Q: The target is a SnoaL-like domain protein from Thalassovita.

Target sequence: MPHPLDQFFAAWGRDDADAQGAAQRAALSAVLSPSCTYVDPNTPAPLAGAEAVIDYVSMFSTQMPGAAARVVTIDEHHGFARATVEFINNGAVMMRGQYFAELEGGTVSRLVGFTGMGDNL

Starting minibinder: KKNRKILKKALKKYLKYAKKKVNKKQYKELKKRLNFAVNFLKDGAEASEEELMKLFKNIYEKFIKSQ

This is the structural model for those sequences.
């Protein structure tokens, strides 16, 4: 089984065939707990609930057509994960970020994202 | 830091170009969409100016098609 974080970030890339984002939304719904929370430096406040997170990812695809994401590495223990994620456009890495997640029964219950790798001191 | 300056430079350059191509209402909305991309990338940006201009072009083209 693919890791829930792999599935979550893979869903950030909306297929051309999925122009309305229905498959994207279904894929996200399958890996997020209903009450999950999400925050990154671009969110003005933490997003509460899977629907809010799905709306945010849908907005990403709408605002940055052709952009996608993928998990590069995952380090996990005791239901907590640290992932390195690449955001890609036209085959080029636009940004990398670090995401910390809480996992609950095979779904993601909390996500905290940081832009960059923390080595730009 | 360095990449953040490249982001701002690319944004300025593309907005200057786009200002000549759209009306004032469209420009305001396009600027919001481009700023979303810039804010999303922030300090994590690793793209060259050329790659950023391609991203902005994709955003512009989708925006125009929706008009």

A: All structures and binding effects here are computed rather than measured, and they may be mistaken.

Q: Is binding gained or reduced with Arg33Val/Lys42Glu in the binder?

A: Reduced, the predictions say. In the binder's second helix, Val33 rests against the target's Gln63 as arginine does, and loop position 42 has no steady partner with either charge. The binder's Ile59 loses contact with the target's Met64, which may contribute, but neither change can be singled out. The starting design remains the parent sequence.

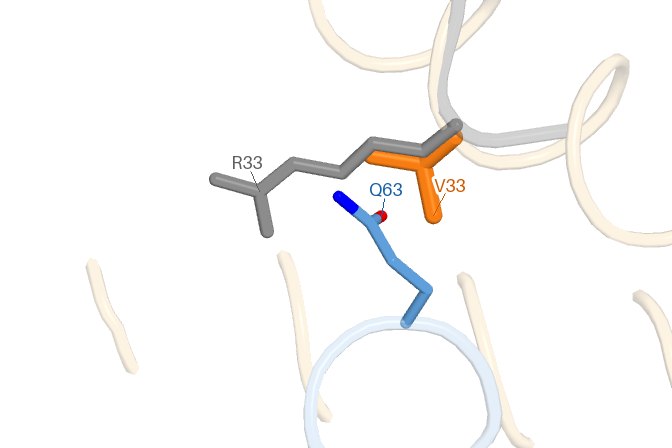
Arg33Val beside the target's Gln63, with the old side chain gray, the new one orange and target residues blue. Dashes in these pictures mark polar contacts in a single prediction; the text follows the consensus of the predictions, so the two can differ.

Q: Does Arg33Leu alone weaken the binder's hold?

A: No, the predicted hold is about the same. Leucine keeps the contact with the target's Gln63, and the binder's Lys42 picks up the target's Pro41. The change is not kept.

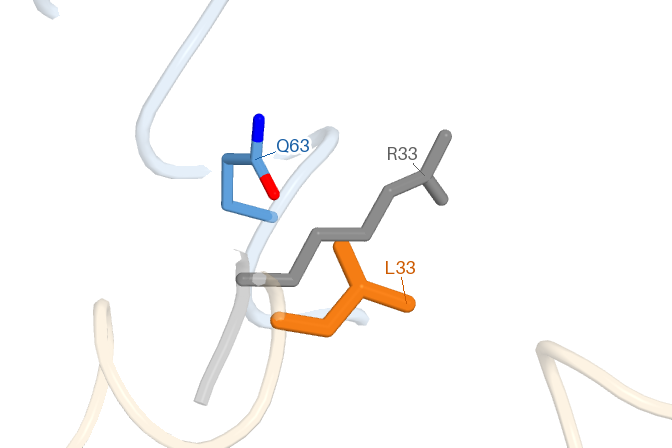
Arg33Leu beside the target's Gln63.

Q: Does Phe36Tyr enhance affinity, reduce it, or leave it alone?

A: It enhances predicted affinity. Both rings, on the second helix, lie against the target's Met59, Phe60, Gln63 and Met64. The added hydroxyl may suit the partly polar edge of this patch, though no new contact explains the gain. Tyr36 enters the parent sequence.

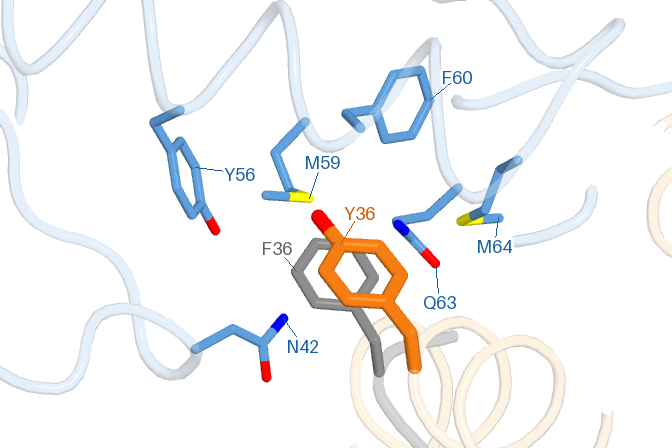
Phe36Tyr among the target's Met59, Phe60, Gln63 and Met64.

Q: Is binding gained or lost with Ala47Phe?

A: Predicted binding falls. This loop residue touches the target's Met94 either way. The binder's Arg33 gains contact with the target's Gln63, but its Glu51 and Leu55 come away from the target's Ala92 and Met64, respectively. The bulky ring may displace the third helix, and alanine stays.

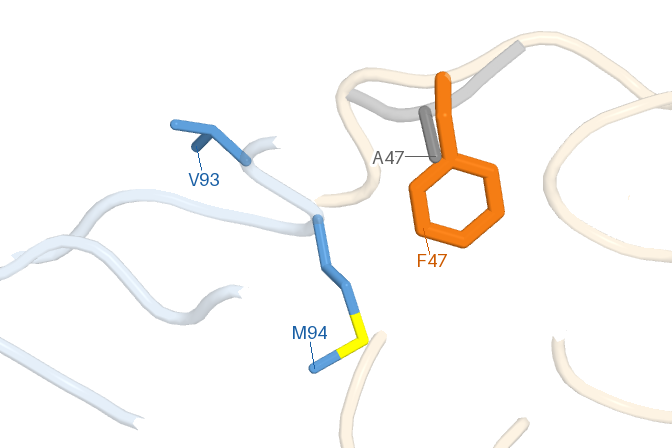
Ala47Phe near the target's Val93 and Met94.

Q: Does Phe40Val/Ala47Trp loosen the hold?

A: Yes, the modelled hold is far weaker, and no reliable bound arrangement emerges. In the parent sequence, Phe40 reaches from the second helix into a hydrophobic pocket formed by the target's Trp12, Phe60, Met64, Phe87 and Met95. Valine probably underfills it, while tryptophan may crowd the target's Met94. Either could be responsible, and both are discarded.

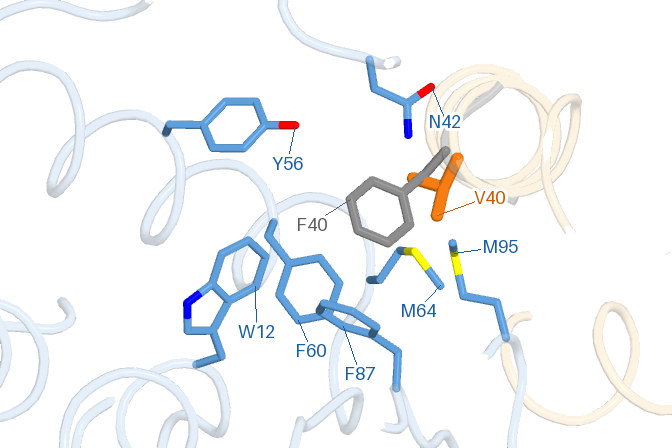
Phe40Val amid the target's Trp12, Phe60, Met64, Phe87 and Met95.

Q: How would you classify Arg33Leu now that the parent sequence carries Tyr36?

A: Affinity-reducing, by prediction. Arginine and leucine both only graze the target's Gln63 here, so the contacts don't explain the drop. A change that looks neutral in one background need not be so in another. Arg33 stays.

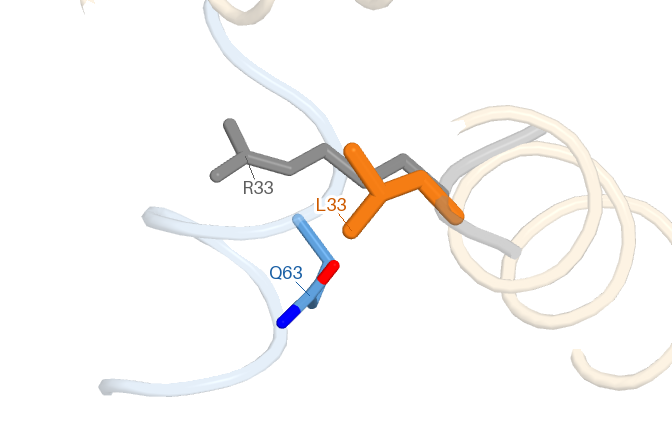
Arg33Leu near the target's Gln63.

Q: Is binding gained or reduced with Phe40Leu/Gly44His/Ile59Leu?

A: It is predicted to be reduced. Leu40 still meets the target's Phe60, Met64 and Met95, but misses Trp12 and Phe87. In the loop, His44 lies against the target's Met95, Thr115 and Gly116 and hydrogen-bonds to Thr115, where glycine makes only glancing contact. On the third helix, Leu59 settles onto the target's Met64. A less well filled pocket may outweigh these additions, though the effects can't be separated. None is kept.

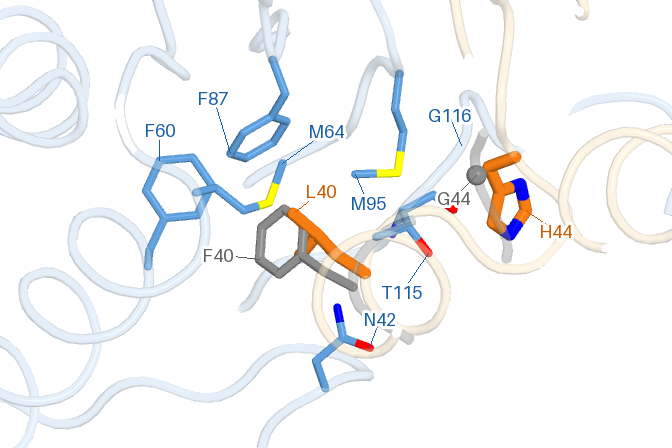
Phe40Leu and Gly44His with the target's Phe60, Met64, Phe87, Met95 and Thr115.

Q: Does Leu55Met/Asn58Thr weaken the hold?

A: No, the computed hold becomes firmer. Both sit on the third helix. Met55 keeps leucine's contacts with the target's Asn89 and Met94 but gives up Met64, and Thr58 hydrogen-bonds to the target's Asn90, where asparagine bonds to Asn89. The binder's Lys62 also gains a salt bridge to the target's Asp16. The pair may seat this helix more favorably, and both join the parent sequence.

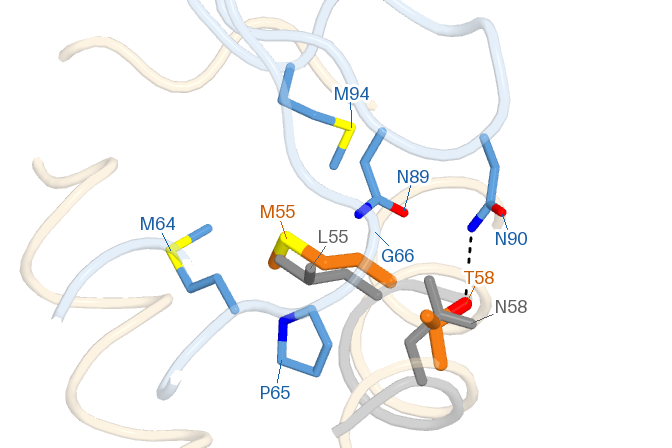
Leu55Met and Asn58Thr near the target's Met64, Asn89, Asn90 and Met94.

Q: Is Gly44Tyr/Glu51Met affinity-enhancing, affinity-reducing or neutral?

A: Roughly neutral in the model. Tyr44 covers the target's Met95, Thr115 and Gly116, but on the third helix Met51 only brushes the target's Ala92, which glutamate sits against. A gain and a loss may cancel, or neither may matter much. The parent sequence is unchanged.

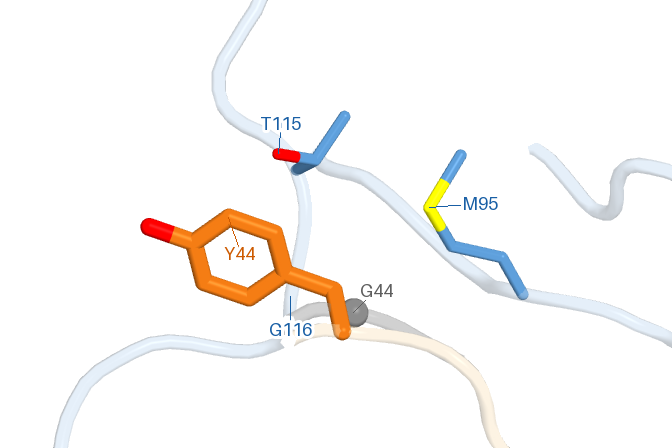
Gly44Tyr against the target's Met95, Thr115 and Gly116.

Q: Does binding rise or fall with Ala47Leu/Leu52Phe?

A: It is expected to fall. Leu47 still touches the target's Met94, but Phe52, on the third helix, loses leucine's faint contact with that residue. The binder's Glu51 and Met55 also leave the target's Ala92 and Met94, respectively. This resembles Ala47Phe and suggests crowding, although position 52 may share the blame. Both are dropped.

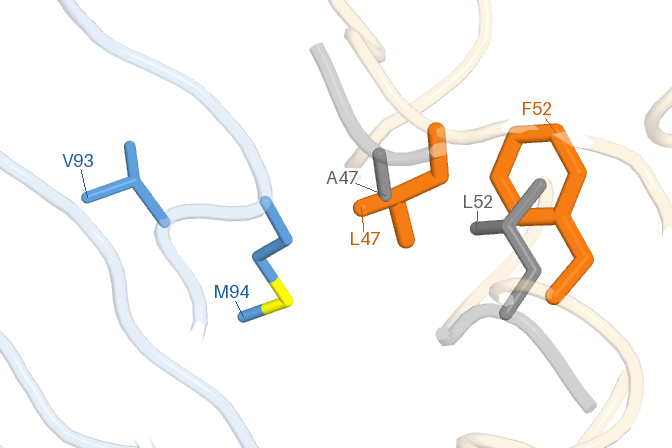
Ala47Leu and Leu52Phe near the target's Val93 and Met94.

Q: Does Ala45Pro/Glu51Ala/Lys62Pro reduce the hold?

A: Yes, the predicted hold drops sharply, leaving no trustworthy model of the complex. In the parent sequence, Ala45 grazes the target's Met94, Glu51 meets its Ala92, and Lys62 pairs with its Asp16 while resting on Pro65. Proline at 62 removes that charge and could break the third helix, while proline at 45 could distort the loop. The cause is not isolated, and none is kept.

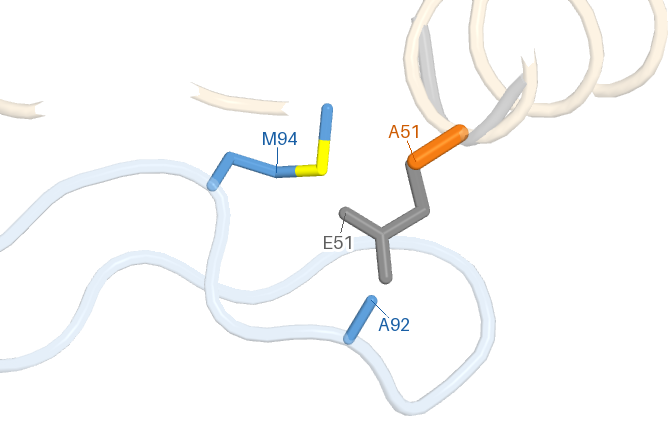
Glu51Ala near the target's Ala92 and Met94, with the variant laid onto the earlier design's pose.

Q: Where does Asp43Ala/Gly44Tyr fall: enhancing, reducing or neutral?

A: Affinity-reducing, as computed. Tyr44 again covers the target's Met95, Thr115 and Gly116, and the binder's Glu46 gains a hydrogen bond to the backbone of the target's Arg96. Position 43 has no lasting target contact either way, so the contacts leave the loss unexplained. Aspartate might help shape the binder's loop. Neither change is adopted.

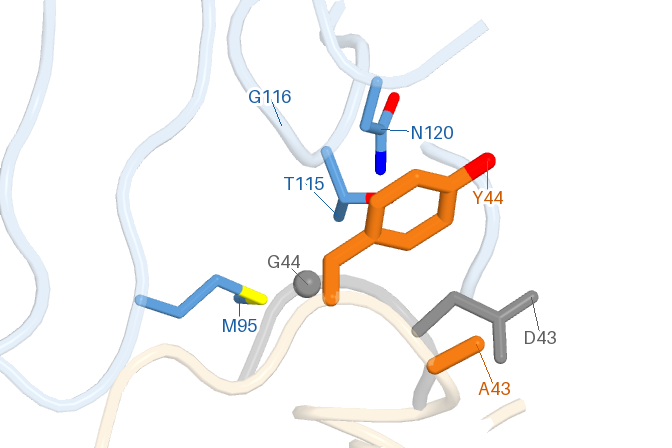
Asp43Ala and Gly44Tyr with the target's Met95, Thr115, Gly116 and Asn120.

Q: Is binding gained or reduced with Phe40Tyr?

A: Neither; predicted binding is about the same. Tyrosine keeps the target's Phe60, Met64, Phe87 and Met95, along with a backbone hydrogen bond to its Asn42. It trades packing against Trp12 for packing against Asn42. The pocket seems to accept either ring, and Phe40 stays.

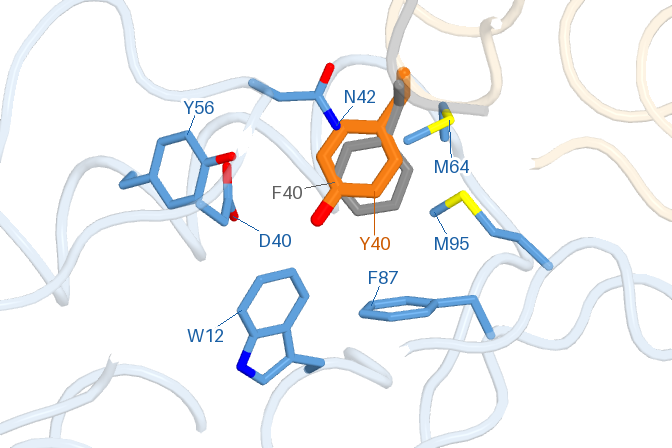
Phe40Tyr among the target's Trp12, Asn42, Met64, Phe87 and Met95.

Q: Does Lys42Gly/Gly44Ala/Glu51Asn loosen the hold?

A: No, the modelled hold tightens. Gly42 gives up lysine's hydrogen bonds to the target's Asn42 and Pro41 backbone. Ala44, however, sets its methyl group against the target's Met95 and Thr115, and Asn51 touches the target's Met94 as well as Ala92. Closer packing, perhaps eased by glycine's flexibility, may explain the gain, but the credit can't be divided. All three enter the parent sequence.

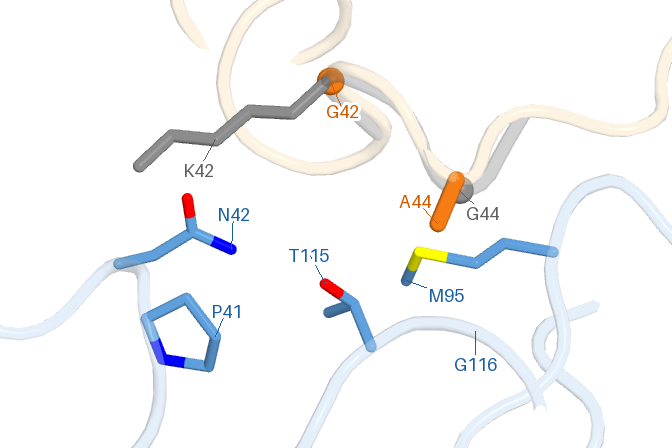
Lys42Gly and Gly44Ala near the target's Pro41, Asn42, Met95 and Thr115.

Q: How would you classify Leu34Ala?

A: Affinity-enhancing, in the predictions. Neither side chain at this second-helix position steadily touches the target. The binder's Glu46 gains contact with the target's Met95, while its Asn51 loses the target's Met94. The effect is presumably indirect, perhaps through how the binder's helices fit together. Ala34 is carried forward.

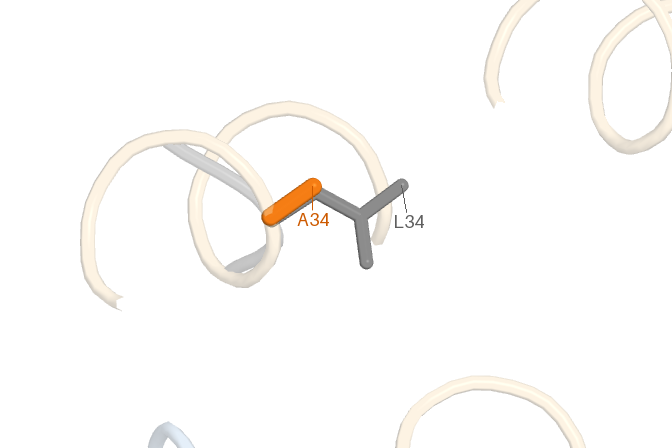
Leu34Ala, with no target residue close enough to be drawn.

Q: Is binding gained or reduced with Ser48Thr?

A: Neither, with predicted binding essentially unchanged. This loop position has no steady target partner as serine or threonine. Nearby contacts merely shuffle, with the binder's Asn51 regaining the target's Met94 while its Leu52 and Glu46 lose the target's Met94 and Met95, respectively. Ser48 stays.

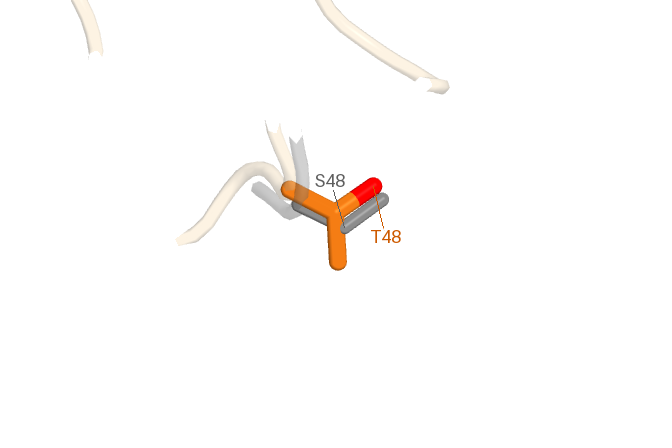
Ser48Thr, with no target residue near enough to be shown.

Q: Which design comes out best overall?

A: The one carrying Leu34Ala/Phe36Tyr/Lys42Gly/Gly44Ala/Glu51Asn/Leu55Met/Asn58Thr. It is predicted to bind far better than the starting design, and its interface is modelled with confidence.

Its sequence is: KKNRKILKKALKKYLKYAKKKVNKKQYKELKKRANYAVNFLGDAAEASEENLMKMFKTIYEKFIKSQ

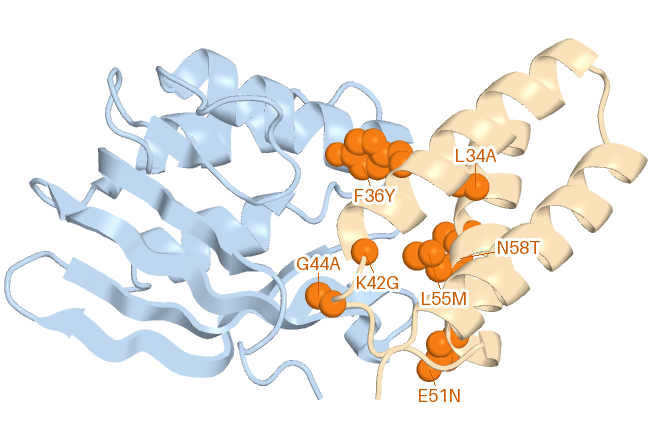
The whole final complex, with the target pale blue, the binder pale orange and side chains that differ from the start as orange spheres.

Q: What does this target want from a binder?

A: The predictions favor a hydrophobic center built on the binder's second helix. Position 40 suits an aromatic ring, phenylalanine or tyrosine, in the pocket around the target's Phe60, Met64, Phe87 and Met95. Position 36 favors tyrosine against the target's Met59, Phe60, Gln63 and Met64. Ala37 and Leu41 complete this face, and Arg33 is worth keeping beside the target's Gln63.

In the loop, the favored design has small residues at 44 and 47 against the target's Met95 and Met94. Its Glu46 pairs backbone to backbone with that Met94 and forms a salt bridge to the target's Arg96. On the third helix, Asn51 and Met55 lie along the target's Ala92, Asn89 and Met94, Thr58 hydrogen-bonds to its Asn90, and Lys62 pairs with its Asp16. Several of these residues arrive together, so their individual worth is uncertain. Away from the interface, alanine is favored over leucine at 34.

The predictions argue against bulk at 47 and, on evidence from combined changes only, against smaller aliphatic residues at 40 and prolines at 45 and 62. Large rings at 44 add contacts, yet no variant carrying one is predicted to bind better.